The binder, a nanobody, covers a patch of strand, helix and loop on the surface of the Halobacterial output domain-containing protein from Haloarculaceae. Every structure and outcome here is a computed prediction, plausible but untested by experiment.

Target sequence: MRTRSMGEPQSASQAVVEAVAARAGVDPLELETPLYDAIDPDELDALLEGTNRGGRSPVEVTLRYNGYMVTVDGDLTVTITE

Starting nanobody: QVQLVESGGGVVQPGRSLRLSCAASGSTFEIYDMGWYRQAPGKQRELVASINIGGGEINYADSVKGRFTISRDNSKNTMYLQMNSLKPEDTAVYYCYAMVLTEAPGPTDVELRYWGQGTQVTVSS

This is the structural model for those sequences.
């Protein structure tokens, strides 16, 4: 699962926004709350940069965003609960 | 960033003991919870034990209560798991974890969970 198809997210911040928008059934631009209200996107990206280990990321970040509890790791896997 | 390194795993006979260590390094002053998970082949990862920064809140899986003891030495940023009376069903890769609360810019708290690489424990006759 190391190769991404066209349109896959390139950063943790992009992955989070896209996953939440998909869950909510809206375009990312239609989300009520921008990501930076929850976390600085550049800092999120920096926290996870270089931690990609093919499914066993050494770090996971969990935040509340647009009413969801969202977890993202260095493989850019996003898990949404609630 | 926090880095966690487990050590102390190995192969032992049933009834023997091992002591696992988890050394935390990096920016460790924000760790508020640490613990151990284990994963046996073909099974889901399960919580074994956890301990908070103050040491007053300790949890154990029912399967290890009375046999395993978790502790931490905050002066060394190291957590320990004393595993006594080991059984074959304790065979697993043991992972330490640490929970960190970050104050990233923004109005909400962000939680980070860091994992170690794992150390193998094998209990076999």
């Amino acid at each position: 699962m190391r190769t991404r198809s066209m349109g896959e997210p390139q950063s943790a911040s992009q992955a989070v926004v896209e996953a939440v928008a998909a869950r909510a059934g809206v375009d990312p631009l239609e989300l009520e709350t921008p990501l930076y209200d929850a976390i600085d996107p550049d800092e999120l990206d920096a926290l996870l940069e270089g931690t990609n280990r093919g499914g066993r990321s050494p770090v996971e970040v969990t935040l509340r965003y647009n009413g969801y509890m969202v977890t993202v790791d260095g493989d850019l896997t996003v898990t949404i609960t609630e | 960033q926090v880095q966690l390194v487990e050590s102390g795993g190995g192969v032992v006979q049933p009834g023997r003991s091992l002591r696992l260590s988890c050394a935390a390094s990096g920016s460790t002053f924000e760790i508020y919870d640490m613990g151990w998970y284990r994963q046996a082949p073909g099974k889901q990862r399960e919580l074994v034990a956890s301990i908070n920064i103050g040491g007053g809140e300790i949890n154990y899986a029912d399967s290890v209560k009375g046999r395993f003891t978790i502790s931490r030495d905050n002066s060394k940023n190291t957590m320990y798991l004393q595993m006594n009376s080991l059984k074959p069903e304790d065979t697993a890769v043991y992972y330490c974890y640490a929970m960190v609360l970050t104050e990233a810019p923004g109005p909400t708290d962000v939680e980070l969970r860091y994992w170690g690489q794992g150390t193998q424990v094998t209990v076999s006759s």

Numbering runs sequentially along each chain, without an antibody scheme, and residues belong to the binder unless marked as the target's. At the start, CDR3 makes most of the contact. Glu111, Arg113 and framework Trp115 form backbone hydrogen bonds with target Thr62, Glu60 and Pro58, while Val110, Leu112 and Tyr114 rest on target Ile39, Leu47 and Val59. Each step is compared with the working design, the best so far, which changes only when a step improves on it.

Q: What does L112M+Y114F do to the binder's affinity for the target?

A: Nothing meaningful; predicted affinity holds steady. Met112 keeps leucine's contact with target Leu47 and adds target Val61, while Phe114 sits on target Val59 as tyrosine does. Both remain hydrophobic, and the tyrosine hydroxyl appears dispensable.

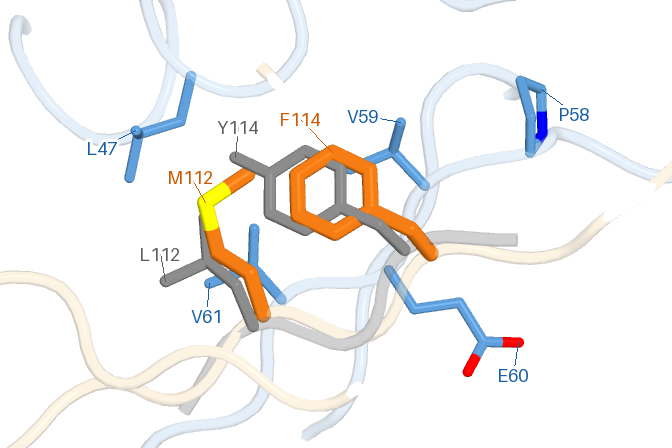
L112M+Y114F near target Leu47, Val59 and Val61, with old side chains gray, new ones orange and target residues blue. Dashes in these pictures mark polar contacts in a single prediction; only those that persist from model to model count as bonds in the text.

Q: Is P105I+V110K+L112F+Y114D deleterious to binding?

A: Yes, severely so in the prediction, and no reliable pose emerges. Val110 and Tyr114 lie on hydrophobic target side chains, so charges there are plausible culprits, though the substitutions cannot be separated.

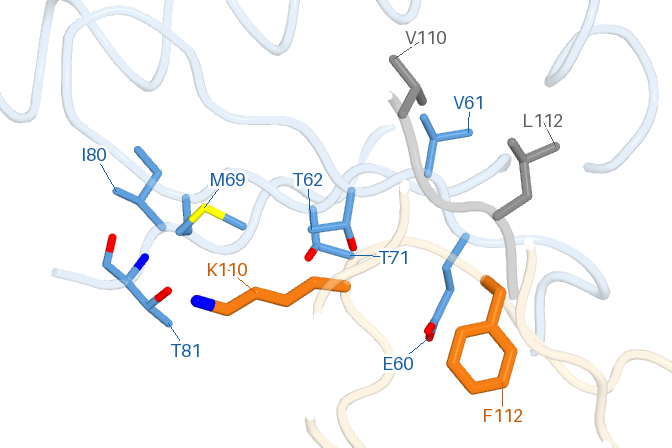
V110K and L112F overlaid on the earlier pose, near target Glu60, Val61 and Thr62.

Q: So if I introduce T108R+V110T+E111M+Y114W, does binding go down?

A: Yes, predicted binding drops. Thr110 only grazes target Ile39, where valine packs, Arg108 finds no lasting partner, and Pro107 leaves target Asp37. Met111 keeps its backbone bond, and Trp114 adds target Leu47. A more polar residue at 110 may account for part of the loss.

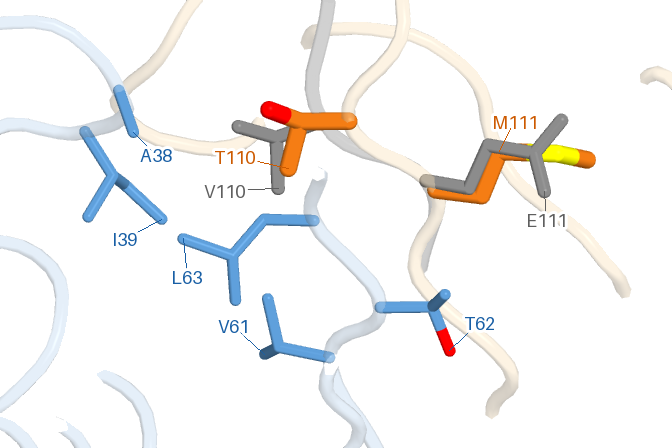
V110T and E111M near target Ile39, Thr62 and Leu63.

Q: What does P105N+V110D+E111V+R113Q do to affinity?

A: It lowers predicted affinity sharply, leaving no trustworthy pose. One suspect is Asp110, since a carboxylate is costly to strip of water beside target Ile39.

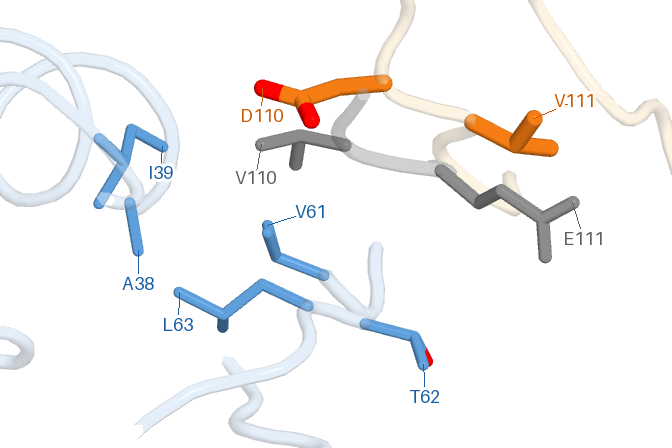
V110D and E111V overlaid on the earlier pose, near target Ile39 and Thr62.

Q: Is L112F+Y114Q deleterious?

A: Yes, the predicted loss is large, and the binder cannot be placed with confidence. Phenylalanine may crowd target Leu47, or polar glutamine may cover target Val59 poorly; either could be responsible.

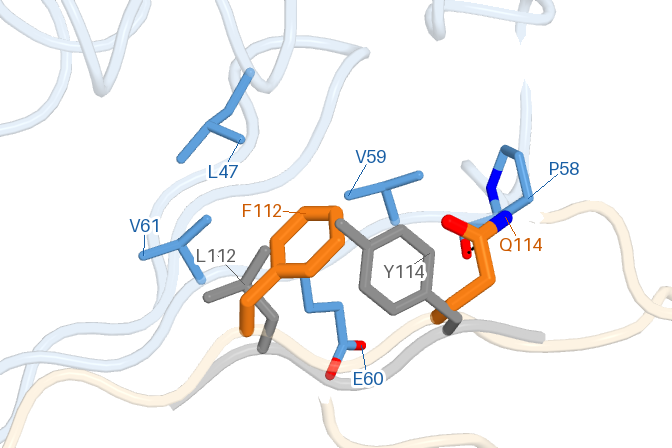
L112F+Y114Q near target Leu47, Val59 and Val61.

Q: If I introduce A104K+G106V+P107T+Y114F, does binding go down?

A: No, it is predicted to hold steady. Lys104 forms a salt bridge with target Glu43, but Val106 and Thr107 have less contact with target Asp37 than their predecessors, so gains and losses may cancel. Phe114 again keeps target Val59 covered.

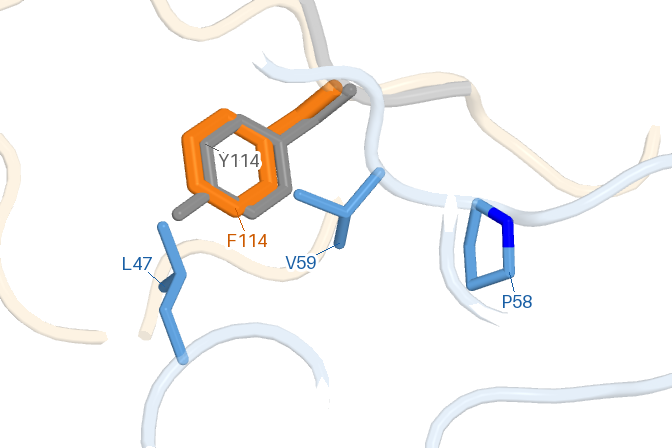
Y114F near target Leu47, Pro58 and Val59.

Q: What does A104L do to affinity?

A: It raises predicted affinity and enters the working design. Alanine hardly reaches target Ile39, whereas leucine settles against target Ile39, Leu44 and Leu47, and Pro107 gains target Ala38. With the loop in this arrangement, covering more hydrophobic surface probably helps.

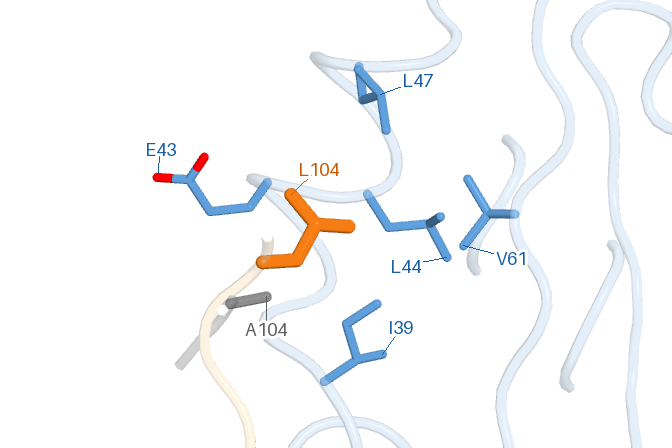
A104L near target Ile39, Leu44 and Leu47.

Q: Is P105N+T108N deleterious?

A: No, it is predicted to be advantageous, and both are carried forward. Asn105 gives up proline's backbone bond to target Asp40 and its packing on target Glu43. However, Asn108 hydrogen-bonds to the backbone of target Asp37, where threonine only brushes the surface. Pro107 gains target Ile39, and Val110 gains target Val61 and Leu63, suggesting that the pair reseats the loop.

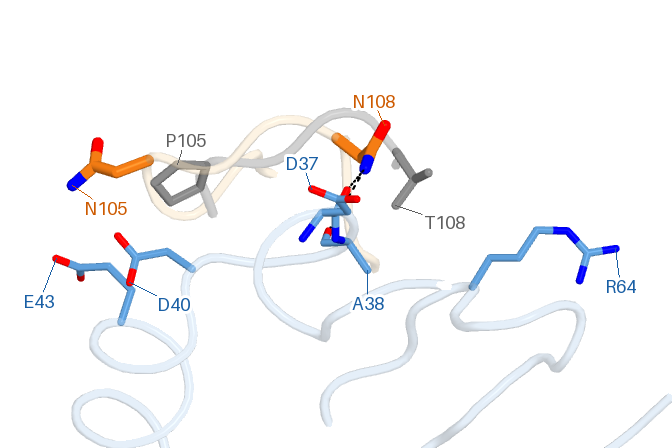
P105N+T108N near target Asp37, Asp40 and Glu43.

Q: So if I introduce E111K, does binding go down?

A: Yes, predicted binding falls. The backbone bond to target Thr62 survives, but Leu104 trades target Leu47 for target Glu43, Pro107 loses target Ile39, and Val110 loses target Val61. The cost seems indirect, arising from this loop's packing.

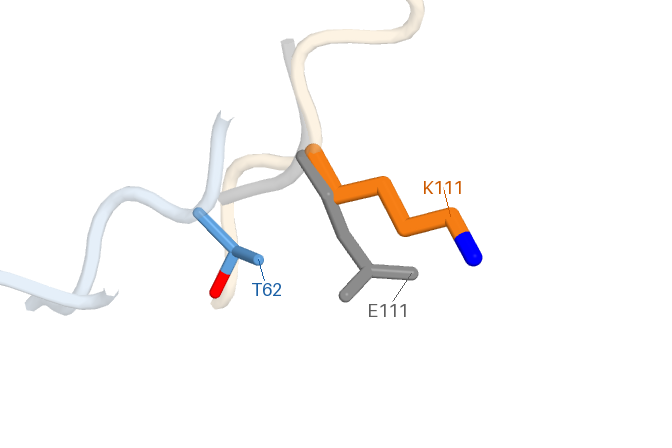
E111K beside target Thr62.

Q: What does L112D do to affinity?

A: Predicted affinity plunges, and no dependable pose remains. Leucine nestles against target Leu47 and Val61, which offer a carboxylate nothing to replace the water it would shed. Because the substitution comes alone, it is good evidence that 112 needs a hydrophobic side chain.

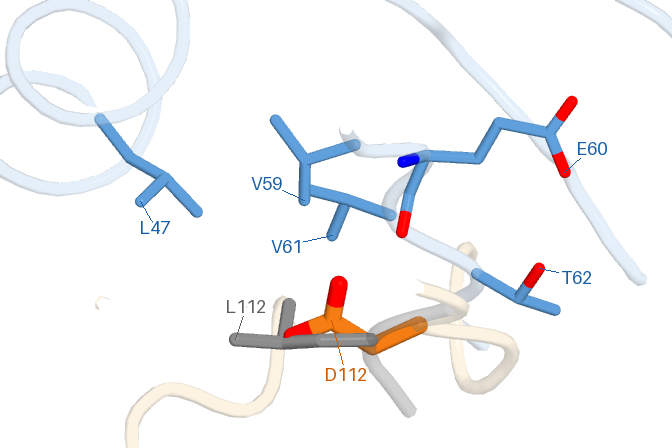
L112D overlaid on the earlier pose, near target Leu47 and Val61.

Q: Is E111M+R113I deleterious?

A: Yes, according to the prediction. Both positions keep their backbone bonds to target Thr62 and Glu60, while framework Tyr95 loses its packing on target Arg56. Hydrophobic side chains may suit these polar neighbors poorly, but the contacts do not settle it.

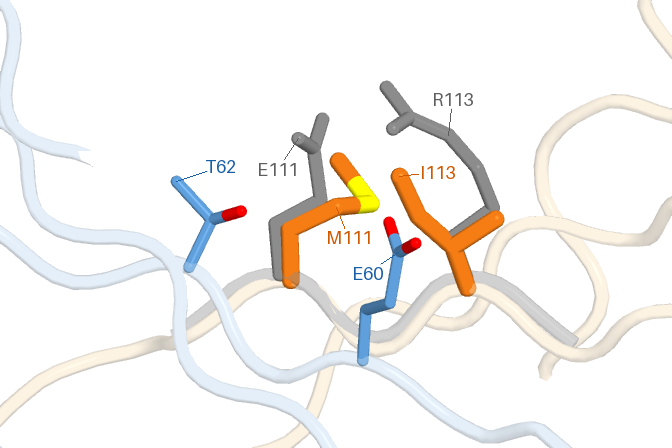
E111M+R113I beside target Glu60 and Thr62.

Q: If I introduce P107E+Y114R, does binding go down?

A: Yes, it drops steeply in the prediction, with no credible pose. Glutamate replaces a proline resting on target Asp37, Ala38 and Ile39, risking repulsion from the aspartate. Arginine brings charge to target Val59. Either could do the damage.

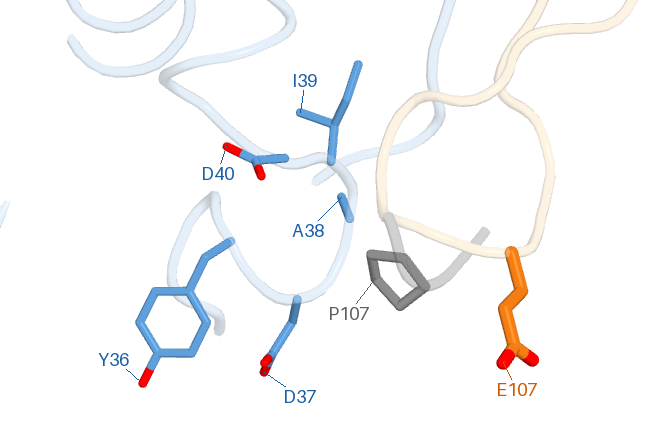
P107E near target Asp37, Ala38 and Ile39.

Q: What does T28V+L104G+V110I+R113H do to affinity?

A: It raises predicted affinity, and the whole set joins the working design. His113 keeps the backbone bond to target Glu60, also packs against it, and hydrogen-bonds to target Thr62. Ile110 holds target Ile39 and Leu63, though not target Val61, and Val28 in CDR1 makes no stable contact.

Gly104 surrenders leucine's hydrophobic contacts and Pro107 lifts away, but Asn105 now packs on target Tyr36 and Asp37 and bonds to that tyrosine's backbone. Glycine's flexibility may permit this rearrangement, although no one substitution can take the credit.

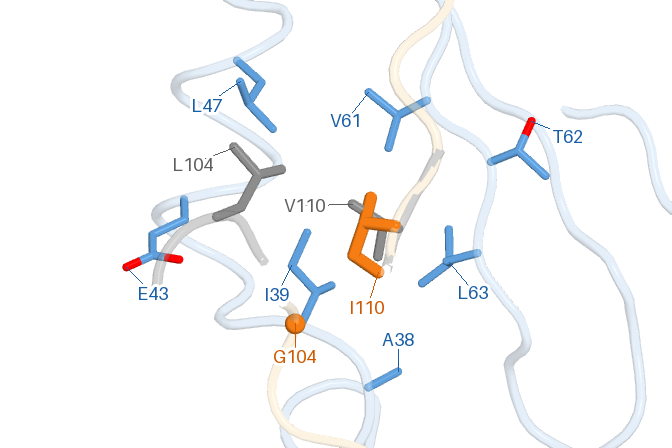
V110I and L104G near target Ala38, Ile39, Leu47 and Leu63.

Q: Is E111K deleterious in this background?

A: No, here it is predicted to be neutral. Lysine loses glutamate's packing on target Thr62 but keeps the backbone bond. The packing by Leu104 and Pro107 that it disturbed earlier is already gone, which may explain the difference.

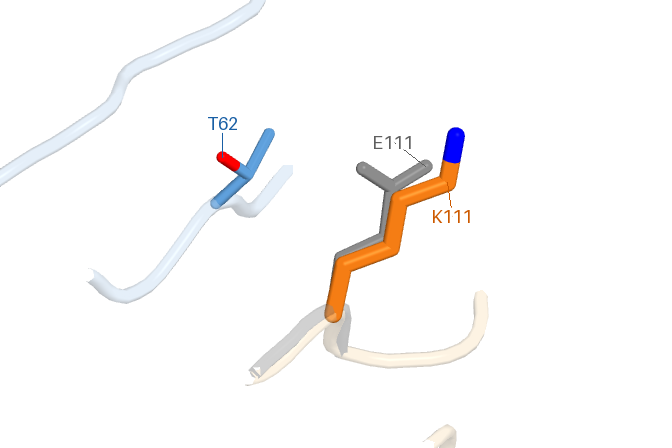
E111K next to target Thr62.

Q: So if I introduce D109L+H113R, does binding go down?

A: No, predicted binding holds steady. Arg113 retains only the backbone bond to target Glu60, Leu109 skims target Thr62, and Asn105 loses some packing. Meanwhile, Asn108 bonds to the backbone of target Asp37, and framework Arg45 moves away from the like charge of target Arg56. Histidine's extra contacts thus seem replaceable.

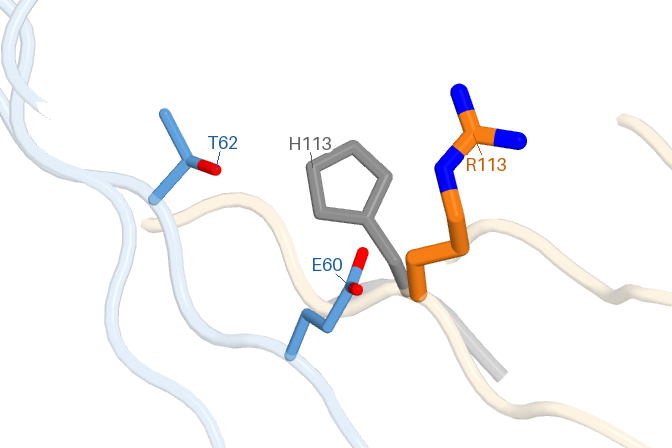
H113R beside target Glu60 and Thr62.

Q: What does G55T do to affinity?

A: Nothing meaningful is predicted. This CDR2 position has no lasting target contact with either residue. Elsewhere, Trp115 loses its packing on target Pro58 and Arg45 parts from target Arg56, with no net effect.

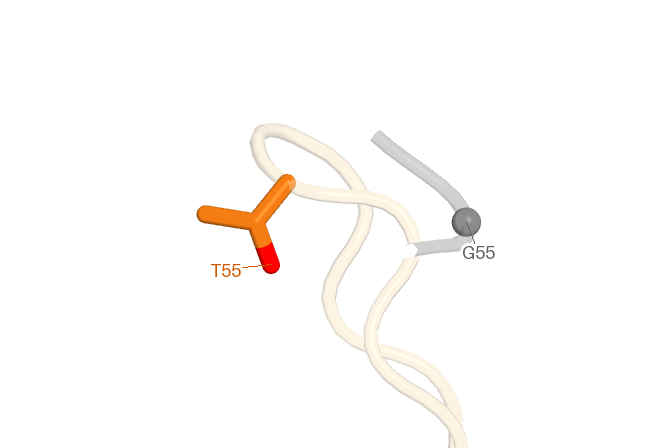
G55T, with the old binder overlaid on the new pose and no target residue near enough to draw.

Q: Is E57T+V100I deleterious?

A: No, it is predicted to be neutral. Neither position, in CDR2 and CDR3 respectively, engages the target steadily before or after. Leu112 loses contact with target Leu47, without apparent cost.

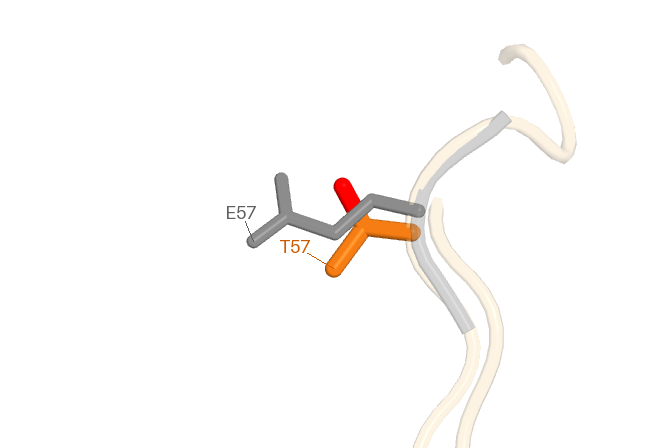
E57T, with no target residue near enough to draw.

Q: If I introduce N105Y+I110M+L112R+Y114V, does binding go down?

A: Yes, predicted binding falls a long way. Tyr105 lacks asparagine's hydrogen bonds to the backbone of target Tyr36 and Ala38, and Gly106 loses its bond to target Asp37. Arg112 puts charge against target Leu47 and Val59, while Val114 no longer covers that valine. Met110 touches more of the target than isoleucine, but broader contact apparently cannot offset these changes.

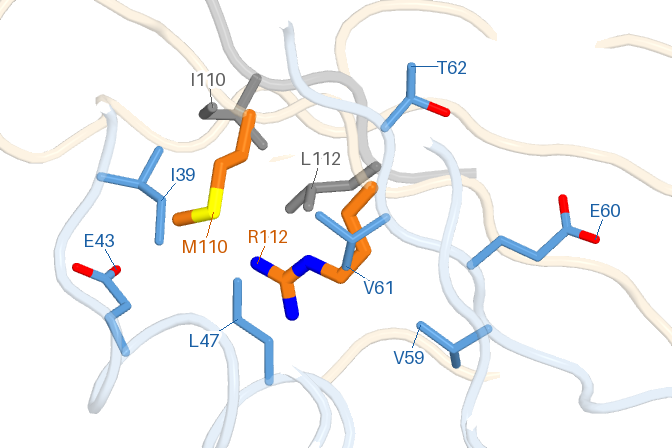
I110M and L112R near target Ile39, Leu47, Val59 and Val61.

Q: What does G104M do to affinity?

A: It lowers predicted affinity. Glycine scarcely touches target Ala38, while methionine packs on target Ile39 and Glu43, but Asn105 and Gly106 lose their backbone bonds to target Ala38 and Asp37. Bulk at 104, helpful in the earlier loop, seems to disrupt the rearranged one.

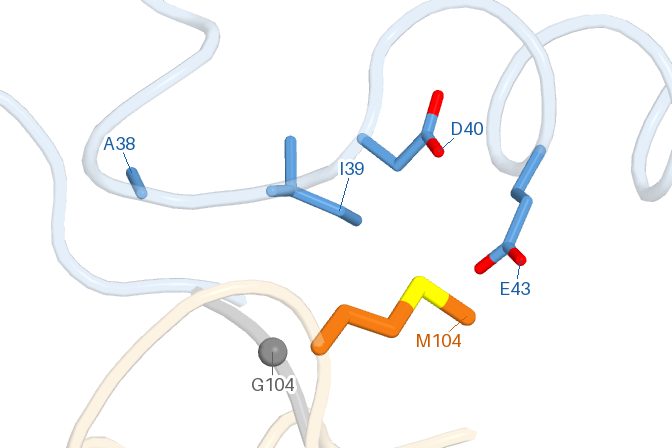
G104M near target Ala38, Ile39 and Glu43.

The best design overall carries T28V+A104G+P105N+T108N+V110I+R113H relative to the start. It is predicted to bind far better, with a confidently modelled interface.

Final sequence: QVQLVESGGGVVQPGRSLRLSCAASGSVFEIYDMGWYRQAPGKQRELVASINIGGGEINYADSVKGRFTISRDNSKNTMYLQMNSLKPEDTAVYYCYAMVLTEGNGPNDIELHYWGQGTQVTVSS

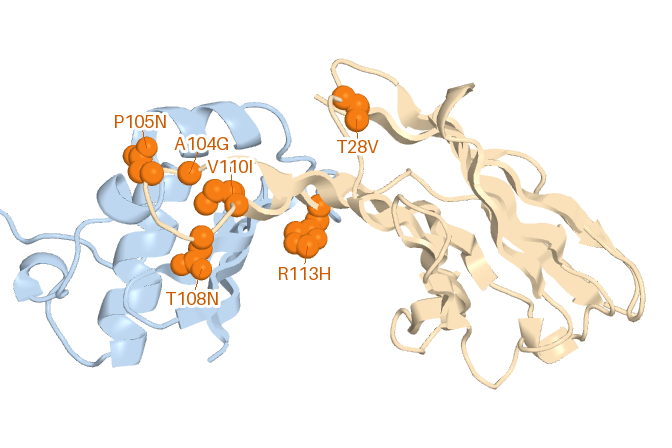
The whole final complex, with the target pale blue, the binder pale orange and side chains that differ from the start as orange spheres.

The predictions favor a CDR3 that pairs with the target's strand through the backbone at 111 and 113, continued by Trp115. Glutamate suits 111, and histidine or arginine suits 113. Between these, they favor hydrophobic side chains: isoleucine or valine at 110 against target Ile39 and Leu63, leucine or perhaps methionine at 112 against target Leu47 and Val61, and tyrosine or phenylalanine at 114 over target Val59. They also favor Asn105 and Gly106 bonding to the target backbone from Tyr36 to Ala38, with glycine at 104 and Asn108 resting on target Arg64.

They disfavor charge at 112 most clearly, and bulk at 104 once those backbone bonds form. Polar or charged residues at 110 and 114, and hydrophobic residues at 111 and 113 together, also look best avoided, though that evidence comes only from combined substitutions.